The target is a TetR family transcriptional regulator from Streptomyces.

Target sequence: MNTEHFLAYVDGRQIRWRLALEQCINEAGTDPRARLLAIFDALRSCAASQQGLRSFSFTHAITELAGPQDPVRAMVTTHKETLRQQMLELSEATGTPDPDLLTDQLLLVYEGAIANHAFGNVDNATDKAHTTARQLIAAASPLPLNTFLVDRDPESPLP

Starting binder sequence: GEAARQYVIDELERIVDALQADPASEADDTQDAIDNLFLTVFLLELGNIKNAIKYAKAVVKDLRKAVKYEGIDQELLDIQEENLEIIKRMQ

Co-folded model of the target and the binder:
């Protein structure tokens, strides 16, 4: 009984975060790059709120204190895998030739921001994560406009 | 003993139920108290008394703010202060 109540509470907190992510993605409109970056908009907004990233601190405390075979660990892992799949779908929509790489790069930045925000060792960790994500998304884009012309002048062809 | 541990777990869960039913259940300090209550129960069930004390203290801190700013009943804070003293004696 109490184990099921605890698991349901932890699950509910994870689902609530995923719904908040989905809302931010929907608010970003139809541009696939903006939709993928919206995950980092949501993380930045969460960090700026009065609660901050305390939901992540709760989940972290559970995973550190739970025994290795506790079912709450498997639940948290499942939610992390679901987030990866969502990022992969968004990365695929950008048309990048390597959506798995972009997804894993963004996950490393996402998790790194949460961890460094909690430790306080990276000032404005979620803002820097947002900047990093934007740069990774831009670099991963399939460019029918040759990538070796990064500083090209679009309005002034040679006469 | 185990009877005292189960008594305190039951009292902590009654506070959770009361907070979750309160109109302020979504308020910041009330939500923090609920999180820290779940952690306290989890740790007591594991026998981790040292960390259970840490999070039971955090509940007292959260409830003081929730009583002052979010309309939570003082009685719940009083019960939690008693729970904390009982947990401290389990070591």
């Amino acid at each position: 009984m109490n184990t099921e109540h605890f698991l349901a509470y932890v699950d509910g907190r994870q689902i609530r975060w995923r719904l908040a992510l989905e809302q931010c993605i929907n608010e970003a409109g139809t541009d696939p790059r903006a939709r993928l970056l919206a995950i980092f908009d949501a993380l930045r907004s969460c960090a700026a709120s009065q609660q901050g990233l305390r939901s992540f601190s709760f989940t972290h405390a559970i995973t550190e204190l739970a025994g290795p075979q506790d079912p709450v660990r498997a639940m948290v892992t499942t939610h992390k895998e679901t987030l990866r799949q969502q990022m992969l779908e968004l990365s695929e929509a950008t048309g990048t030739p390597d959506p798995d790489l972009l997804t894993d790069q963004l996950l490393l930045v996402y998790e790194g921001a949460i961890a460094n925000h909690a430790f306080g060792n990276v000032d404005n960790a979620t803002d820097k994560a947002h900047t990093t994500a934007r740069q990774l998304i831009a670099a991963a884009s399939p460019l029918p406009l040759n990538t070796f012309l990064v500083d090209r002048d679009p309005e002034s062809p040679l006469p | 003993g185990e009877a005292a541990r189960q008594y305190v777990i039951d009292e902590l869960e009654r506070i959770v139920d009361a907070l979750q039913a309160d109109p302020a259940s979504e308020a910041d300090d009330t939500q923090d108290a609920i999180d820290n209550l779940f952690l306290t129960v989890f740790l007591l069930e594991l026998g981790n008394i040292k960390n259970a004390i840490k999070y039971a203290k955090a509940v007292v801190k959260d409830l003081r703010k929730a009583v002052k700013y979010e309309g939570i009943d003082q009685e719940l804070l009083d019960i939690q202060e008693e729970n904390l003293e009982i947990i401290k004696r389990m070591q």

All structures and effects on binding described here are computed predictions, not measurements.

What happens when the starting binder, the first working design, takes A to D at position 21 and Q to M at position 80, where neither residue steadily touches the target? Predicted binding is essentially unchanged, and the edits are not kept. The new residues make no steady contact either, which probably explains this, although binder E26 loses its salt bridge to target R16.

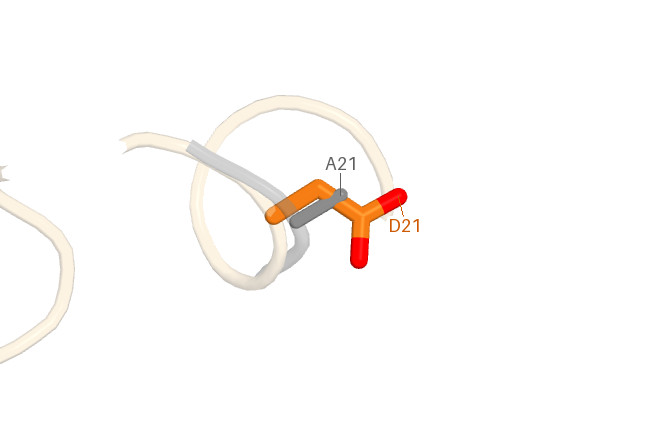
A to D at position 21, with no target residue near enough to draw; close-ups show old side chains in gray, new ones in orange and target residues in blue. Only one of the repeated predictions is pictured each time, with dashes for its possible hydrogen bonds; some don't hold up in repeat predictions, and the text doesn't count them.

Binder D35 hydrogen-bonds to target Y9, rests against Y9 and F58, and forms a salt bridge with R13, while binder Y55 grazes target A61 and L65. How do D to I at position 35 and Y to W at position 55 fare? The mutant comes out far behind in the prediction and cannot be placed reliably on the target. Losing the aspartate's polar bonds is a plausible cause, but the tryptophan may contribute.

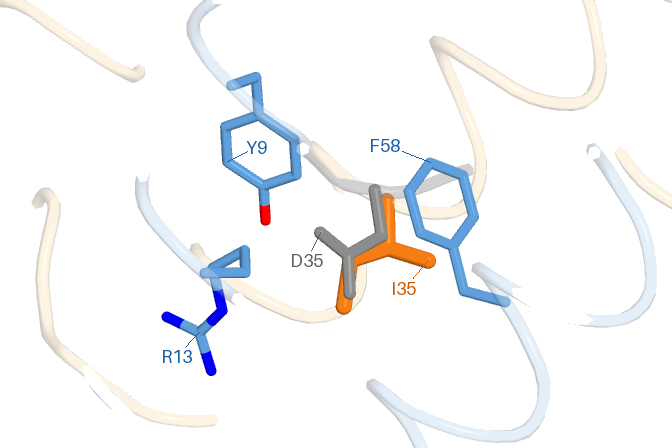
D to I at position 35, with target Y9, R13 and F58.

What about D to L at position 35, beside target Y9, R13 and F58, together with L to F at position 39, where leucine touches target F58 and A61? Predicted binding is reduced. The binder shifts, with its L35 meeting target Y9, Q51, R54 and F58, and its F39 keeping only target F58. The added contact at position 35 may be a poor substitute for the hydrogen bond and salt bridge.

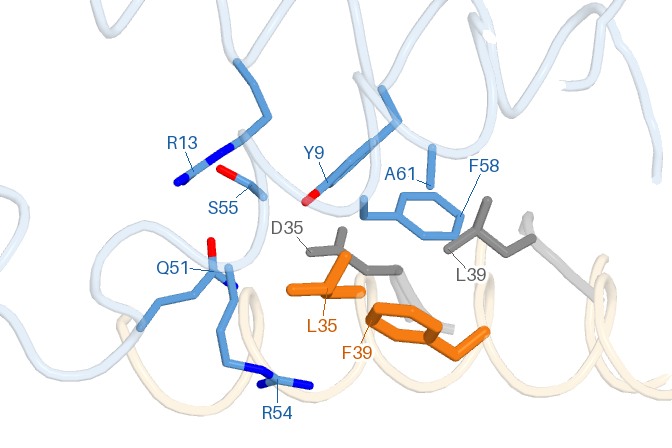
D to L at position 35 and L to F at position 39, with target residues including Y9, R13, F58 and A61.

Binder Y55 only brushes target A61 and L65, so what does Y to D at position 55 do? It is predicted to be very harmful. No dependable binding arrangement emerges. A charge may be poorly tolerated beside these nonpolar residues, or the tyrosine may support the binder's own fold.

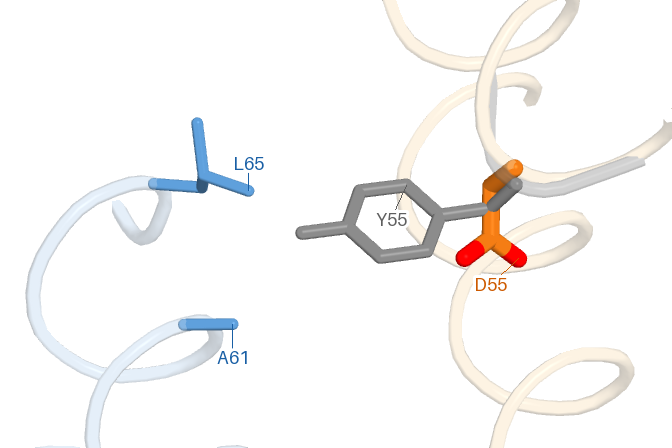
Y to D at position 55, overlaid on the working design's pose, with target A61 and L65.

How does D to F at position 35 fare alone, replacing the aspartate that meets target Y9, R13 and F58? This mutant is a far poorer predicted binder, and its placement is uncertain. Every hydrophobic replacement tried here removes the bonds to target Y9 and R13, suggesting that the site needs a polar partner despite its aromatic surroundings.

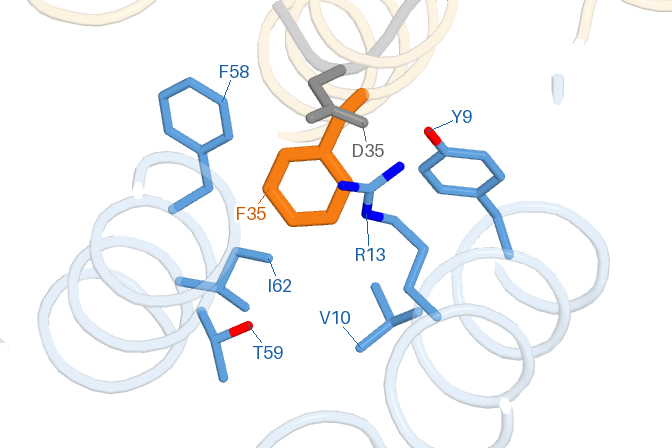
D to F at position 35, with target residues including Y9, R13, F58 and I62.

Binder L43 lies against target L65, which binder L46 just reaches. What follows from L to F at position 43 and L to Y at position 46? The pair is predicted to weaken binding greatly. With no reliable complex to inspect, crowding by the larger rings is only a guess.

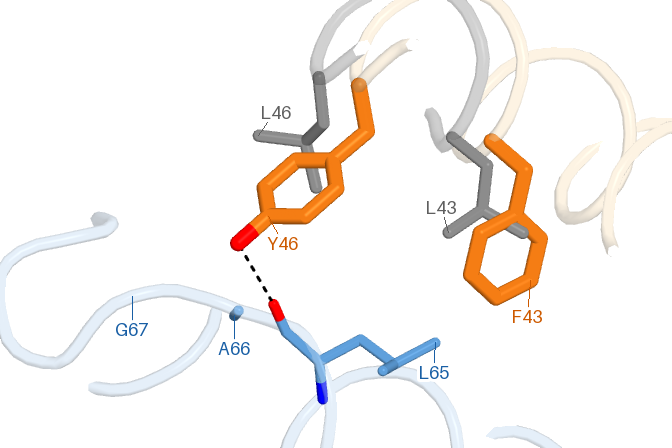
L to F at position 43 and L to Y at position 46, with target L65, A66 and G67.

Binder D32 forms a salt bridge with target R54, and binder L39 touches target F58 and A61. What do D to W at position 32 and L to Y at position 39 bring? Predicted binding is sharply reduced, and the binder finds no well-defined position. The lost charge pair, the added bulk or both could be responsible.

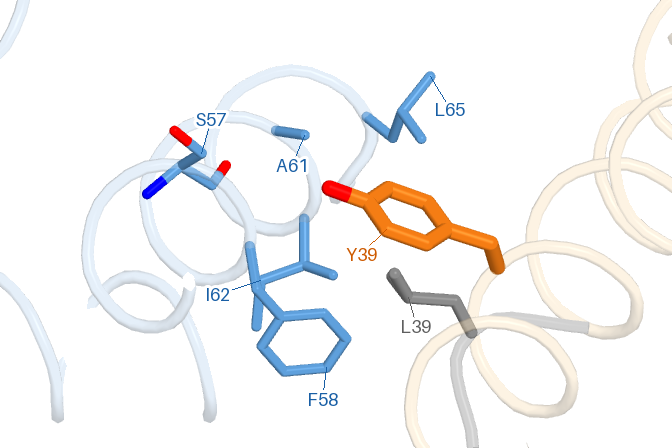
L to Y at position 39, with target S57, F58, A61, I62 and L65.

What is the effect of V to A at position 41, where the valine has no steady target contact? Predicted binding is greatly improved, and the mutant becomes the working design. Binder A41 and I9 now touch target M1, binder E13 hydrogen-bonds to target H5, and binder F42 reaches target V72. The smaller side chain probably lets the target's N-terminus settle against the binder, and alanine also suits a helix better than valine.

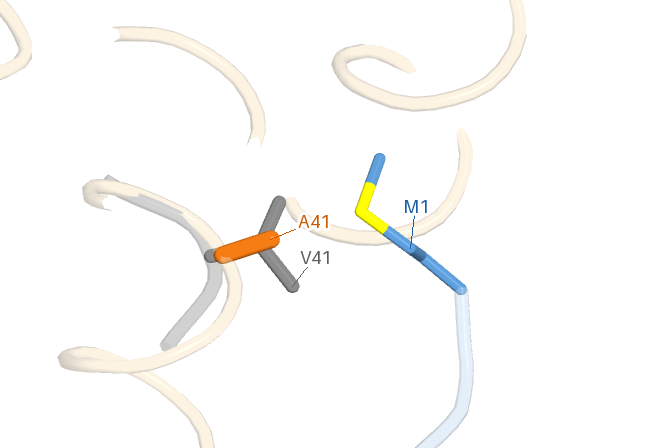
V to A at position 41, with target M1.

Binder E13 now hydrogen-bonds to target H5 and the M1 backbone, while binder F38 sits among target M1, H5, F6 and Y9. How do E to S at position 13 and F to D at position 38 compare? They are predicted to be very harmful, leaving no trustworthy pose. Serine may be too short for those bonds, and aspartate would put a charge in a largely aromatic pocket.

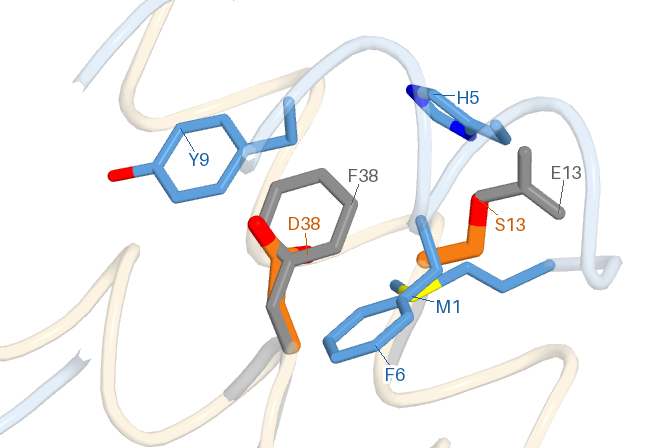
E to S at position 13 and F to D at position 38, overlaid on the working design's pose, with target M1, H5, F6 and Y9.

What if the only edit is E to L at position 13, replacing the glutamate bonded to target M1 and H5? The mutant falls far behind in the prediction. Leucine still touches target M1 but cannot make the side-chain hydrogen bonds, which likely explains the loss. A new bond from binder E45 to the target's M1 backbone apparently does not compensate.

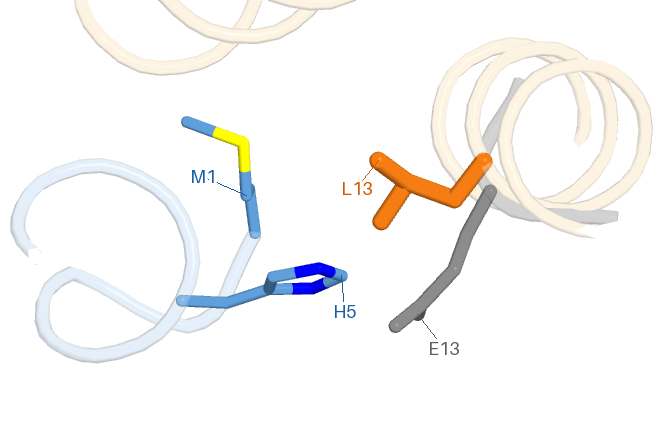
E to L at position 13, with target M1 and H5.

Binder I9 contacts target M1, and binder D28 contacts target Q50 and Q51. Where do I to Y at position 9 and D to Q at position 28 lead? The result is a poorer predicted binder. The new tyrosine hardly reaches target M1, and the glutamine moves to target R54. Either loss of the earlier packing could be the cause.

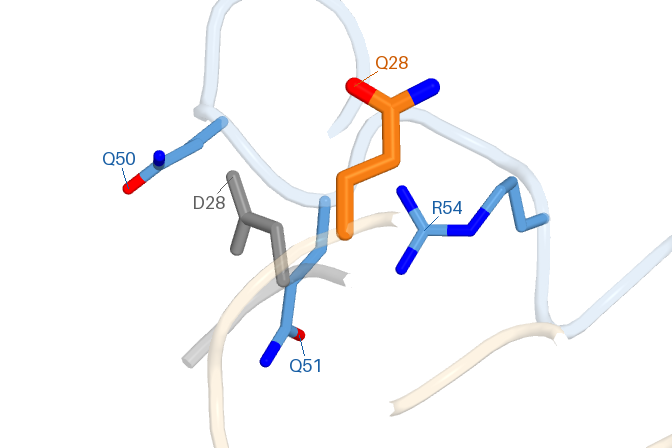
D to Q at position 28, with target Q50, Q51 and R54.

What about I to L at position 9, where isoleucine touches target M1, with L to A at position 43, where leucine touches target L65? This mutant comes out ahead in the prediction, and both edits enter the working design. Binder L9 makes a backbone-to-backbone hydrogen bond with target M1, while binder A43 only skims target L65. Binder D28, Q31 and D35 gain contacts with target R54, suggesting a better seated helix, though neither edit can be credited alone.

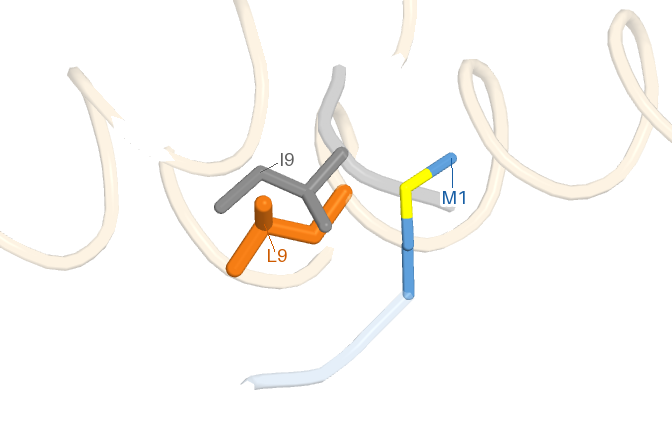
I to L at position 9, with target M1.

Binder D32 pairs with target R54, and binder F38 meets target M1, H5, F6 and Y9. What comes of D to G at position 32 and F to L at position 38? Predicted binding is greatly reduced. Glycine loses the salt bridge, leucine keeps only target F6 and Y9, and the hydrogen bonds from binder L9 to target M1 and from binder E13 to target H5 disappear. Both sites seem to loosen, and glycine may also destabilize the helix.

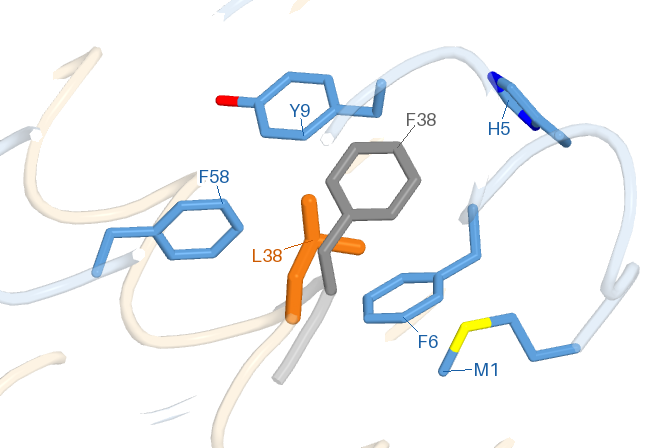
F to L at position 38, with target M1, H5, F6, Y9 and F58.

In the working design, Y55 now rests against target A61 and L65. What does Y to I at position 55 do? It is predicted to be harmless, with no clear gain, so tyrosine stays. Isoleucine only grazes target L65. Given the earlier aspartate result, hydrophobic character may matter more here than the ring.

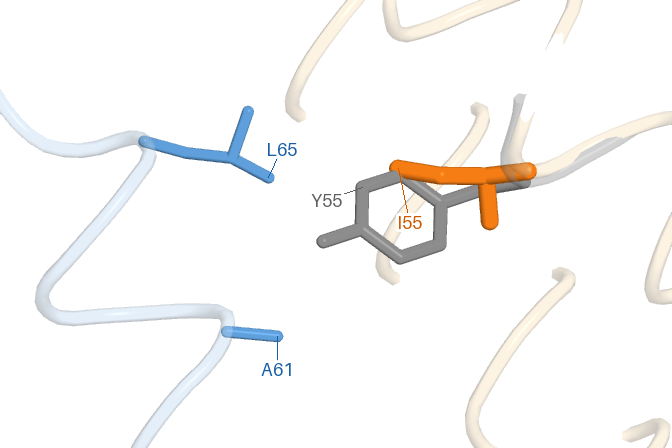
Y to I at position 55, with target A61 and L65.

Binder L9 shares a backbone hydrogen bond with target M1, and binder F38 touches target M1, H5, F6 and Y9. How do L to I at position 9 and F to T at position 38 fare? They are predicted to weaken binding severely. Isoleucine loses the backbone bond, and threonine touches target M1, F6, Y9 and F58 but not H5, which also loses its bond to binder E13. Threonine probably cannot fill the ring's space, although its effect is not isolated.

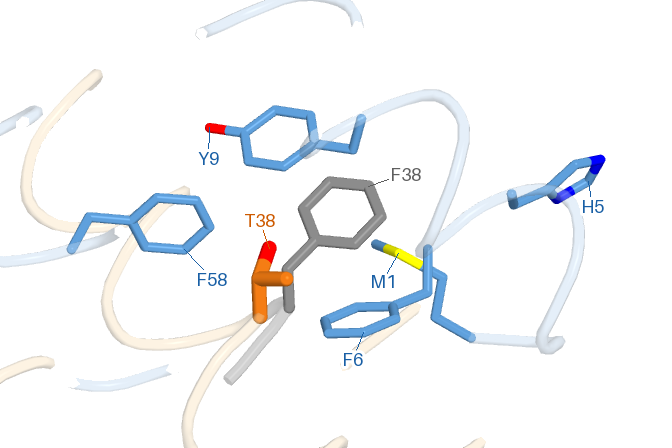
F to T at position 38, with target M1, H5, F6, Y9 and F58.

Binder D28 touches target Q50 and holds target R54 through a salt bridge and a backbone hydrogen bond, while binder E45 skims target M1, N2 and T3. What follows from D to V at position 28 and E to M at position 45? The pair is predicted to be helpful and joins the working design. Valine lies against target Q50 and Q51, methionine covers target N2, T3 and F6, and binder L39 reaches target I62. The added packing seems to outweigh the lost polar bonds, though each edit's share is unknown.

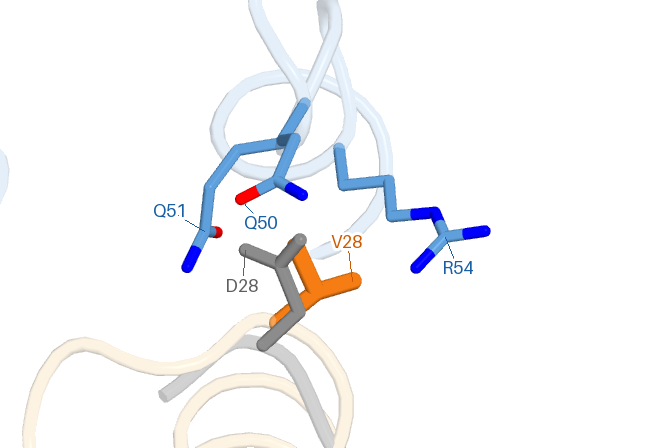
D to V at position 28, with target Q50, Q51 and R54.

Binder E13 hydrogen-bonds to target M1 and H5, and binder A41 touches target M1. What happens with E to F at position 13 and A to M at position 41? The mutant comes out behind in the prediction. Both new residues keep those neighbors, but the glutamate's hydrogen bonds are gone, and binder L9 and F38 lose contact with target M1. The extra bulk may displace the target's N-terminus.

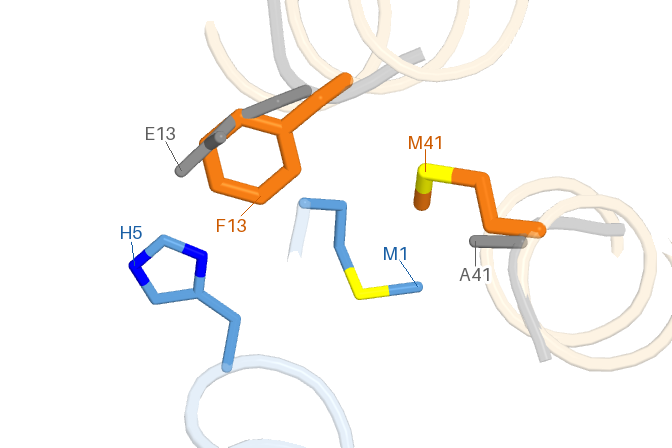
E to F at position 13 and A to M at position 41, with target M1 and H5.

Binder D17 brushes target H5, and binder V28 contacts target Q50 and Q51. What do D to N at position 17 and V to L at position 28 bring? Predicted binding is about the same, so the working design stands. Asparagine remains at the edge of target H5, and leucine meets target Q51 and R54, apparently an even trade.

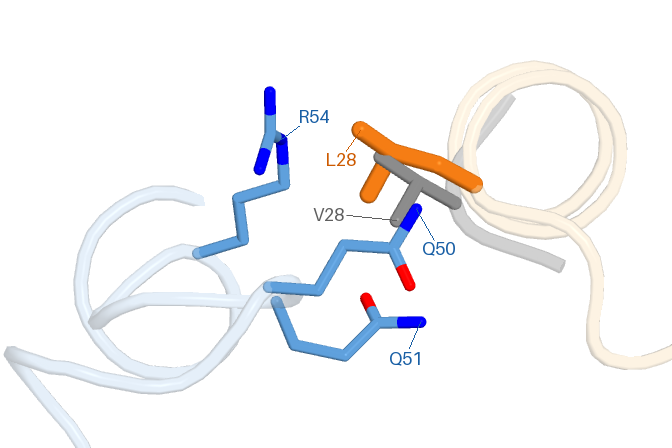
V to L at position 28, with target Q50, Q51 and R54.

The best design overall carries I to L at position 9, D to V at position 28, V to A at position 41, L to A at position 43 and E to M at position 45. It is a far better predicted binder than the start, with a confidently modelled interface.

Final sequence: GEAARQYVLDELERIVDALQADPASEAVDTQDAIDNLFLTAFALMLGNIKNAIKYAKAVVKDLRKAVKYEGIDQELLDIQEENLEIIKRMQ

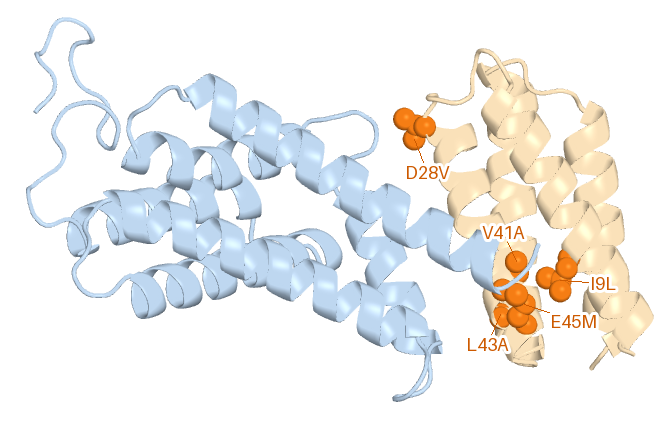
The final complex, with the target in pale blue, the binder in pale orange and side chains that differ from the start as orange spheres.

The predictions favor a binder whose second helix carries most of the interface, part polar and part hydrophobic. The polar part calls for aspartate at position 35, facing target Y9 and R13, and probably at position 32, facing target R54. In the hydrophobic part, binder F38 sits among target M1, H5, F6, Y9 and F58, and binder L39 meets target F58, A61 and I62. Binder F42 and M45 flank target F6. At the target's N-terminus, the predictions favor a small residue at binder position 41 and a hydrogen-bonding glutamate at position 13. Binder L9 with A43, and V28 with M45, are supported only as pairs. Position 55 accepts tyrosine or isoleucine.

The clearest things to avoid are hydrophobic replacements at binder positions 13 and 35 and aspartate at position 55. On the weaker evidence of combined edits, the predictions also disfavor smaller residues at position 38, loss of the aspartate at position 32, and aromatic rings at positions 9, 39, 43 and 46.